The target was the bacterial universal stress protein UspA: MTILVAYAPRPEGQAALDKGIEIARSRKERLVVVNAGPGGSKDDASLAEVADVERVEALLAASGLEAEFKQFVRGASAVSEIEALIDSLHISLLVIGLRKRTAVGKLIMGSVAQDILLSVSCPVLAVKAG

The starting binder was a nanobody, numbered here sequentially along its chain: EVQLVESGGGLVQPGGSLRLSCAASGYSISFLVMGWYRQAPGKGREFVAAIWNDGYINYADSVKGRFTISRDNSKNTVYLQMNSLRAEDTAVYYCAAEDLRYPSPLYWGQGTQVTVSS

The predicted pose of the binder on its target:
Amino acid sequence: MTILVAYAPRPEGQAALDKGIEIARSRKERLVVVNAGPGGSKDDASLAEVADVERVEALLAASGLEAEFKQFVRGASAVSEIEALIDSLHISLLVIGLRKRTAVGKLIMGSVAQDILLSVSCPVLAVKAG
Amino acid sequence: EVQLVESGGGLVQPGGSLRLSCAASGYSISFLVMGWYRQAPGKGREFVAAIWNDGYINYADSVKGRFTISRDNSKNTVYLQMNSLRAEDTAVYYCAAEDLRYPSPLYWGQGTQVTVSS
Repeated sequence: MTILVAYAPRPEGQAALDKGIEIARSRKERLVVVNAGPGGSKDDASLAEVADVERVEALLAASGLEAEFKQFVRGASAVSEIEALIDSLHISLLVIGLRKRTAVGKLIMGSVAQDILLSVSCPVLAVKAG
Repeated sequence: EVQLVESGGGLVQPGGSLRLSCAASGYSISFLVMGWYRQAPGKGREFVAAIWNDGYINYADSVKGRFTISRDNSKNTVYLQMNSLRAEDTAVYYCAAEDLRYPSPLYWGQGTQVTVSS
């Protein structure tokens, strides 16, 4: 069984990663961490830069898990890449992060998280950054 | 931010032992994942051992049974006891720290040289 974490270098992405590690360790399951986006802009804050990749890979090396980090920057949306991984890796659980609610009533669910929940077929665990 | 200073490296014969220390400042190690990494000449940096904030410990297969990581929160220091040293353990050893609560930088020390030769 494999757990998939949708990671971005933001507090909610880190929360999803931390929870994914916890669950995979507790259940002795494989962990895959994915960071993906179409790559149309070099300033896309959802894509991991070299320092973020190094940090995540160091954390996974330290985790004791059978784990890997995958980054895809090849024109496809994050949702499309996640759907393909769910199919190819037989993912049992997808872990995503949600932004916390703002004081002005803004919804806590970003467009990528919303698209994931509407389109993926496996169980999804949504983790809020604290 | 976290500042890390490694010490305890040196020259040792095969089969010998060394104890490395990593003194941290600027932040309590009780909240961090603390790790040791090493880099031999012409090679990439590789994982050696880690101790997590909850006490979980993991070792690379190449050092399991020979190396022991530990910490002393009162001294804000992490240790690596290296026994049964081999020539292939020769490397610069780096202490690293990571805070899981934030997408914080991965913090590195400057390294300490360990040389195992006859």

The site on UspA was mostly helical, with Q14, D18, I21 and R25 on one stretch, E54 to S63 on another, and P9, R10 and P11 nearby. The nanobody's CDR2 loop lay around the target's A62, while CDR3 ran past R55 and L59. All structures and binding effects were computed with a model, and none was measured. Each step altered the template, meaning the best design up to that point.

The first step swapped L to Y at position 32 in CDR1 and E to F at position 98 in CDR3, and was predicted to be highly advantageous. E98 had formed a salt bridge with the target's R55 and touched L59, whereas F98 rested on the target's A58 and L59. Covering that nonpolar patch may have been worth more than the charge pair. Neither residue at position 32 made a steady contact, but the swaps came together, so the credit could not be divided. Both entered the template.

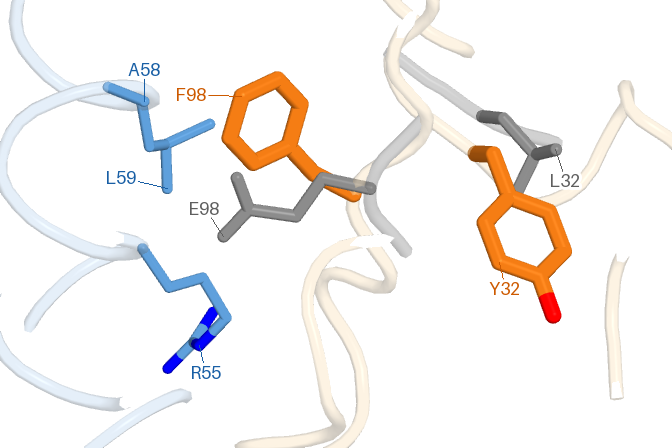
E to F at position 98 and L to Y at position 32 near the target's R55, A58 and L59, with old side chains gray, new ones orange and target residues blue. Here and below, any dashes link polar atoms that lie close in one sampled model; a bond that most other predictions lack is treated as absent in the text.

Next came P to S at position 105 and L to N at position 106, both in CDR3, a pair predicted to be tolerated with little change. Unlike the proline, S105 engaged the target, through a backbone hydrogen bond to R55, but the binder's S104 lost its own such bond. N106 leaned on R55 as the leucine had. One bond seemed to have replaced another, and the template was unchanged.

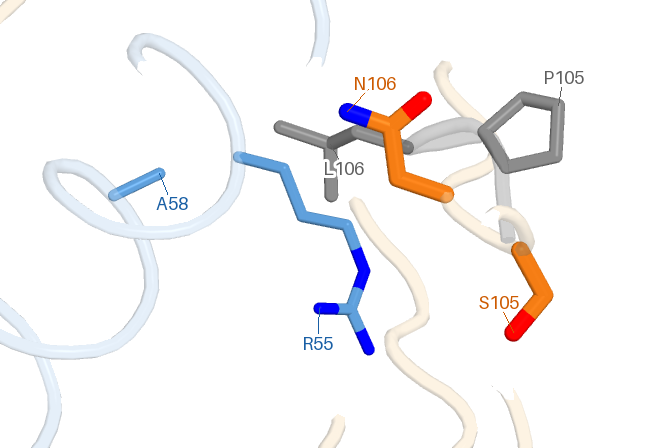
P to S at position 105 and L to N at position 106, beside the target's R55 and A58.

Swapping P to A at position 105 alone was predicted to be advantageous. The alanine only grazed the target's R55, but its CDR3 neighbors shifted. Y102 picked up the target's R10, while P103 let go of P9 and R10. S104 traded its backbone bond to R55 for side-by-side contact with that residue and a hydrogen bond to the target's Q14. Removing the rigid proline probably let the loop settle differently, although serine, in its pairing, had brought no such gain. A105 was carried forward.

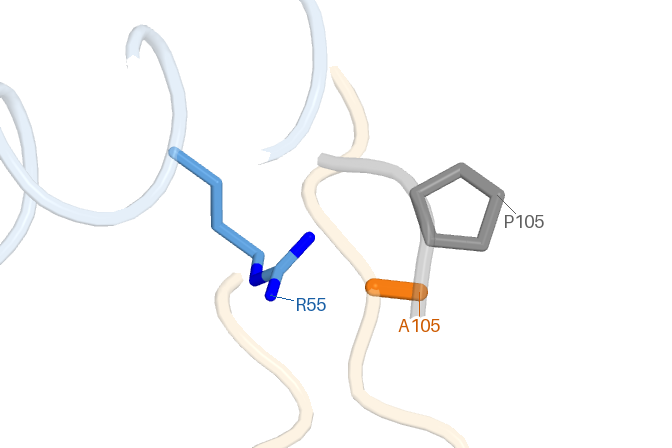
P to A at position 105, next to the target's R55.

For Y to F at position 102 in CDR3, the prediction was neutral. The tyrosine had lain against the target's R10 and P11, and phenylalanine kept both and added P9. The hydroxyl appeared dispensable, and the template retained Y102.

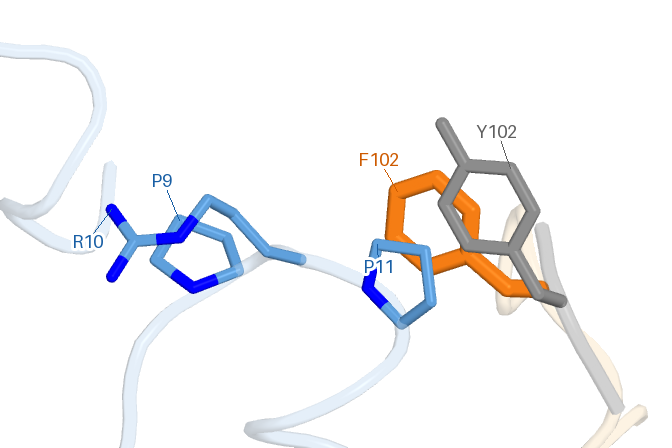
Y to F at position 102, with the target's P9, R10 and P11.

A to M at position 50 in CDR2, together with L to F at position 100 in CDR3, was predicted to be severely damaging. M50 still touched the target's A62, but the binder's W52 no longer did, which suggested crowding by the longer side chain. F100 kept the leucine's contact with the target's L59 and lost the one with D18. Either swap could have been responsible, and neither was kept.

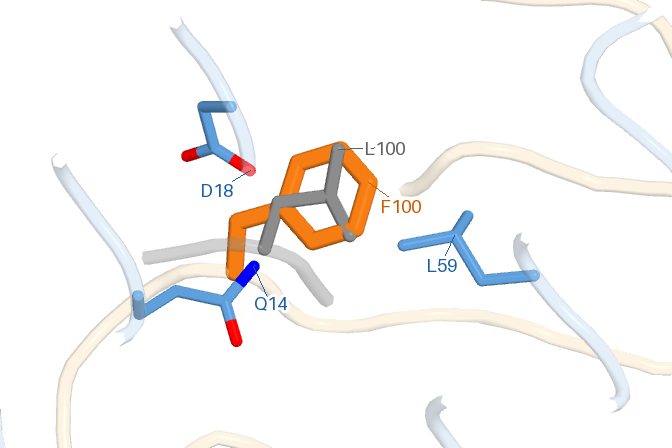
L to F at position 100, near the target's Q14, D18 and L59.

The following step combined A to L at position 50 with Y to W at position 56, also in CDR2, and the predicted damage was heavy. In the template, A50 sat against the target's A62 and Y56 against R25. The variant could not be placed on UspA with confidence, so its contacts were unknown. Extra bulk in a snug region was a plausible cause, and both swaps were dropped.

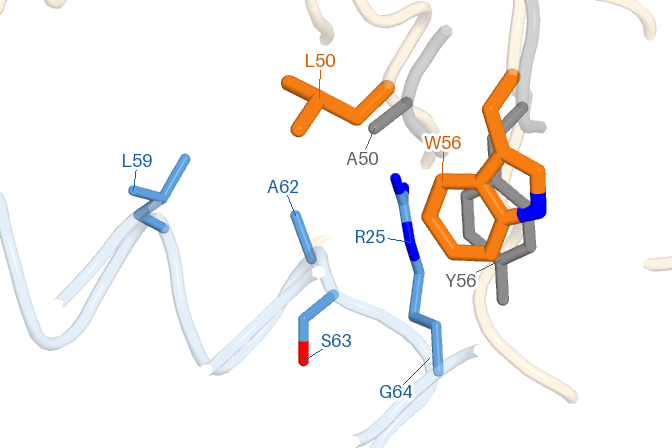
A to L at position 50 and Y to W at position 56, with the target's R25, L59, A62, S63 and G64.

N to R at position 58 in CDR2 and F to K at position 98 were jointly predicted to be very damaging. The binder's N58 had touched the target's G64, and F98 had covered A58 and L59. No reliable binding arrangement emerged. Lysine would bring a positive charge to a nonpolar patch beside the target's R55, though the arginine may also have fitted poorly. The template stood.

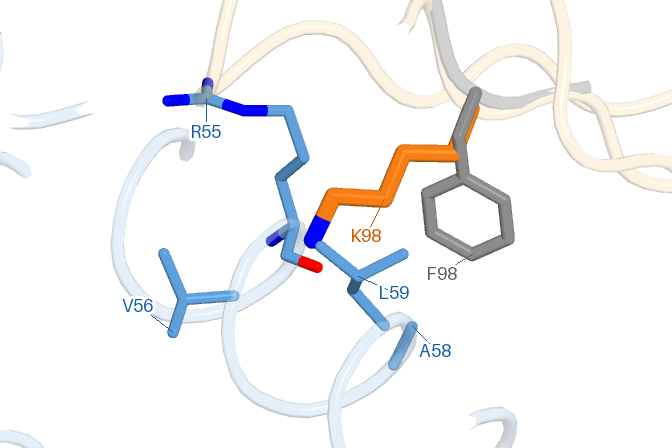
F to K at position 98, with the variant overlaid on the earlier design's pose near the target's R55, V56, A58 and L59.

Another step paired Y to T at position 56 with S to E at position 104, and was predicted to be strongly damaging. T56 stayed against the target's R25 and even added a hydrogen bond to it. E104, however, had no steady partner where serine had met Q14 and R55, and the binder's Y102 came away from R10 and P11. New hydrogen bonds elsewhere evidently did not compensate, perhaps because CDR3 had loosened. The pair was discarded.

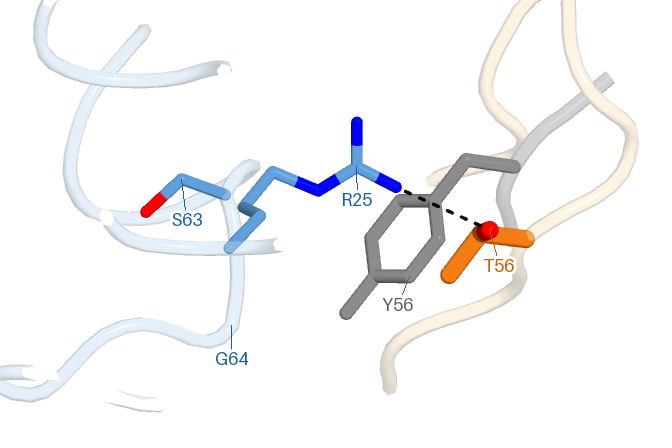
Y to T at position 56, beside the target's R25, S63 and G64.

With F to D at position 98 and S to T at position 104, the prediction was again of severe damage. The modelled pose was too uncertain to show what replaced the old contacts with the target's A58, L59, Q14 and R55. Aspartate could hardly cover a nonpolar patch as phenylalanine had, but the threonine may have contributed too. Neither was adopted.

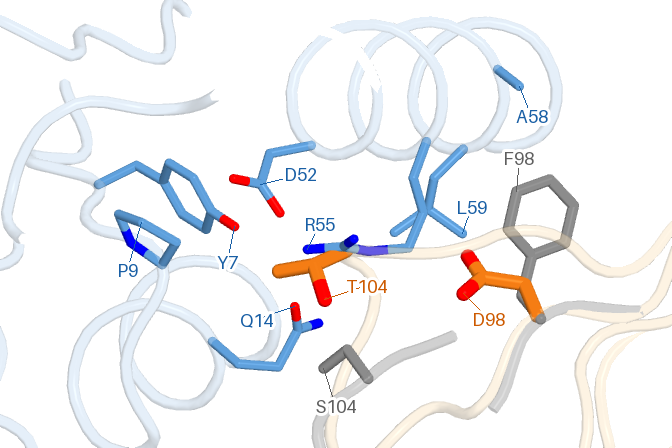
F to D at position 98 and S to T at position 104, overlaid on the earlier design's pose near the target's Q14, R55, A58 and L59.

The single swap of F to Y at position 98 was predicted to be damaging. Tyrosine held on to the target's L59 but lost A58, and the binder's S104 switched from resting on R55 to hydrogen bonding with it. Since only a hydroxyl had been added, this spot appeared to prefer a wholly nonpolar ring. F98 remained.

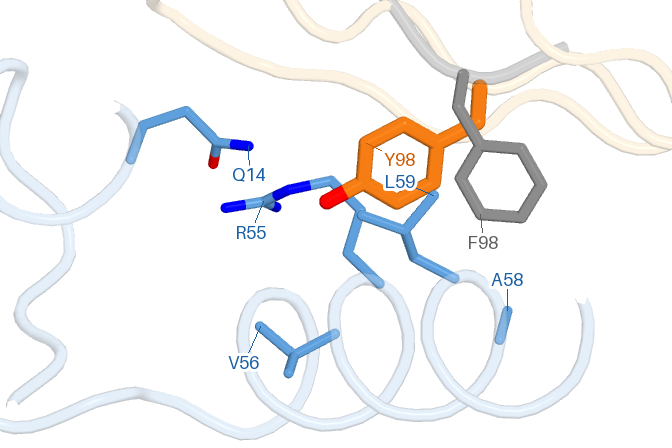
F to Y at position 98, among the target's Q14, R55, V56, A58 and L59.

S to R at position 104 was predicted to be tolerated, with no clear gain. In place of serine's contacts with the target's Q14 and R55, arginine reached P9 and formed a salt bridge with the target's D52. Meanwhile the binder's Y102 left R10 and P11. Gains and losses seemed to balance, and the template kept its serine.

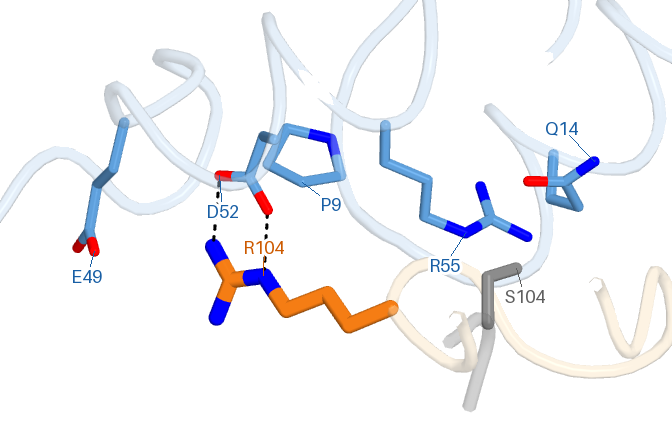
S to R at position 104, with the target's P9, Q14, E49, D52 and R55.

Swapping Y to I at position 102 also made little predicted difference. Isoleucine had no steady contact where tyrosine had met the target's R10 and P11, and the binder's S104 slipped off R55. Taken with the phenylalanine result, this suggested that position 102 bore little of the load. Y102 stayed.

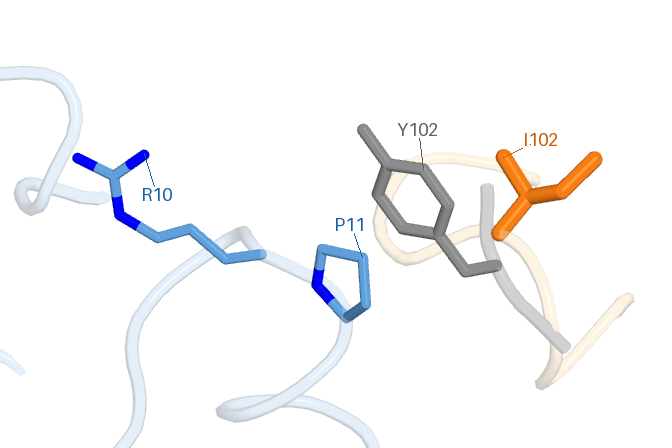
Y to I at position 102, near the target's R10 and P11.

N to S at position 58 and L to P at position 100 came next, and were predicted to be advantageous. The binder's S58 hydrogen bonded to the backbone of the target's A62, where asparagine had touched G64. P100 met the target's Q14 instead of D18 and L59. The binder's Y32 now lay against D18 and hydrogen bonded to both D18 and Q14, while S104 gave up its Q14 bond. The compact proline may have made room for the tyrosine, though neither swap was tested alone. Both joined the template.

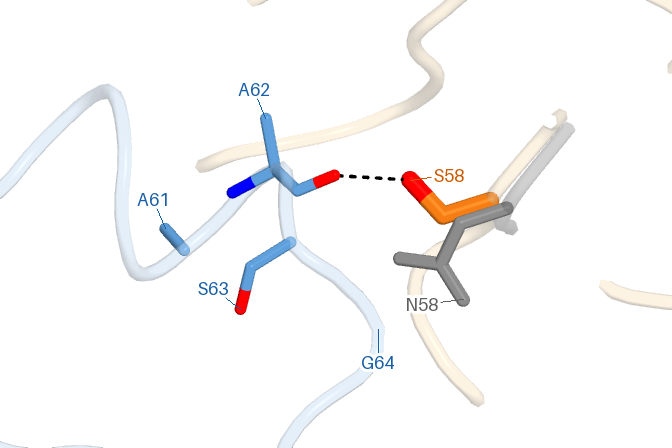
N to S at position 58, beside the target's A61, A62, S63 and G64.

W to R at position 52 in CDR2 was predicted to be highly damaging. The tryptophan had spanned the target's I21, R25, L59, A62 and S63 and hydrogen bonded to the backbone of A62. With arginine, no trustworthy complex was found. A flexible, charged chain was probably a poor substitute for that broad ring, especially beside the positive R25. W52 was retained.

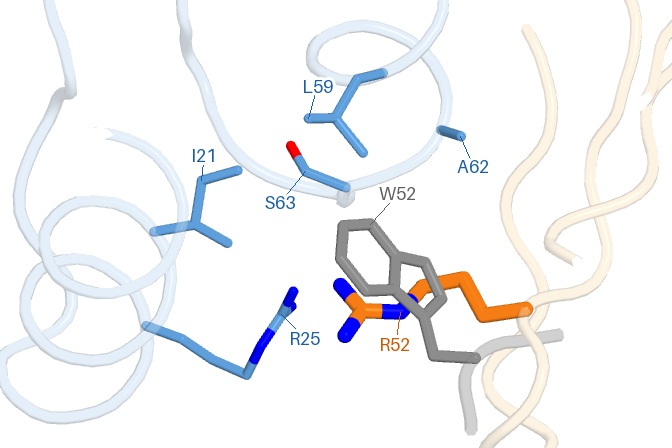
W to R at position 52, with the target's I21, R25, L59, A62 and S63.

For S to T at position 104 with L to Q at position 106, the prediction was strongly damaging. Serine had rested on the target's R55, while threonine only brushed R55 and D52. Q106 kept the leucine's contact with R55 and added a hydrogen bond to the backbone of the target's A51. Farther away, the binder's Y32 lost its hold on Q14 and D18, which may have been the main cost. The template was left as it was.

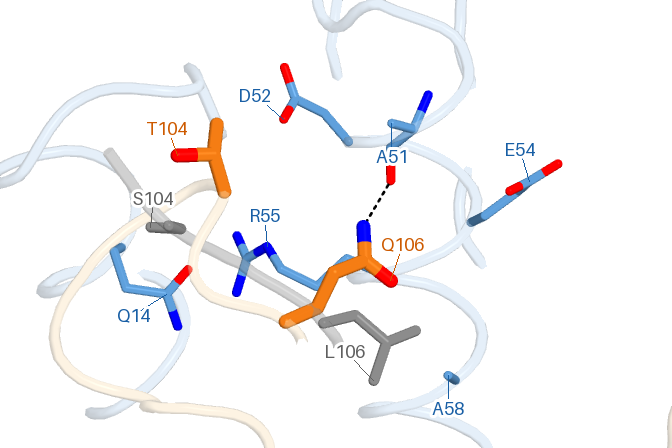
S to T at position 104 and L to Q at position 106, near the target's Q14, A51, D52, E54, R55 and A58.

The best design overall carried Y32, S58, F98, P100 and A105. It had a confidently modelled interface and was predicted to bind far better than the start: EVQLVESGGGLVQPGGSLRLSCAASGYSISFYVMGWYRQAPGKGREFVAAIWNDGYISYADSVKGRFTISRDNSKNTVYLQMNSLRAEDTAVYYCAAFDPRYPSALYWGQGTQVTVSS

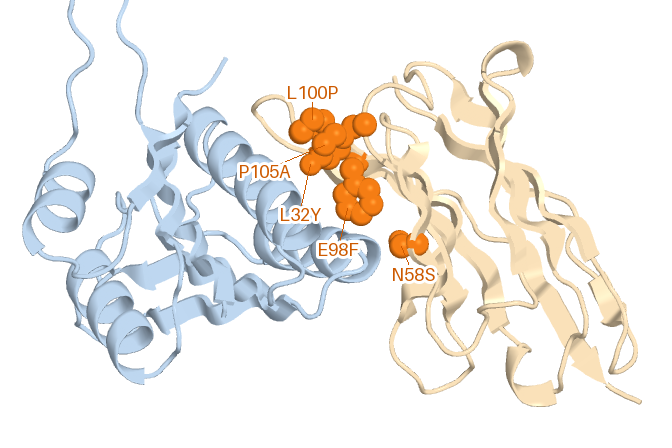
The whole final complex, with UspA pale blue, the nanobody pale orange and the side chains that differ from the start as orange spheres.

Against this target, the predictions favor a nonpolar core over the helix bearing A58, L59 and A62. The binder's W52 and F98 appear to carry it, supported by V33 and the framework's Y37 and F47. Position 52 suits a broad aromatic side chain and position 98 a ring without a polar tip. Around that core, the predictions favor a small A50, Y56 against the target's R25, S58 bonded to the target's backbone, and Y32 reaching Q14 and D18 alongside a compact P100. Alanine is preferred to proline at 105, while position 102 is forgiving.

The clearest swaps to avoid are arginine at 52 and tyrosine at 98. Charge at 98, bulk at 50, and threonine or glutamate at 104 are also suspect, although each was introduced only alongside another swap. Added hydrogen bonds and salt bridges did not reliably improve predicted binding, so the predictions favor keeping the nonpolar core intact before adding polar contacts.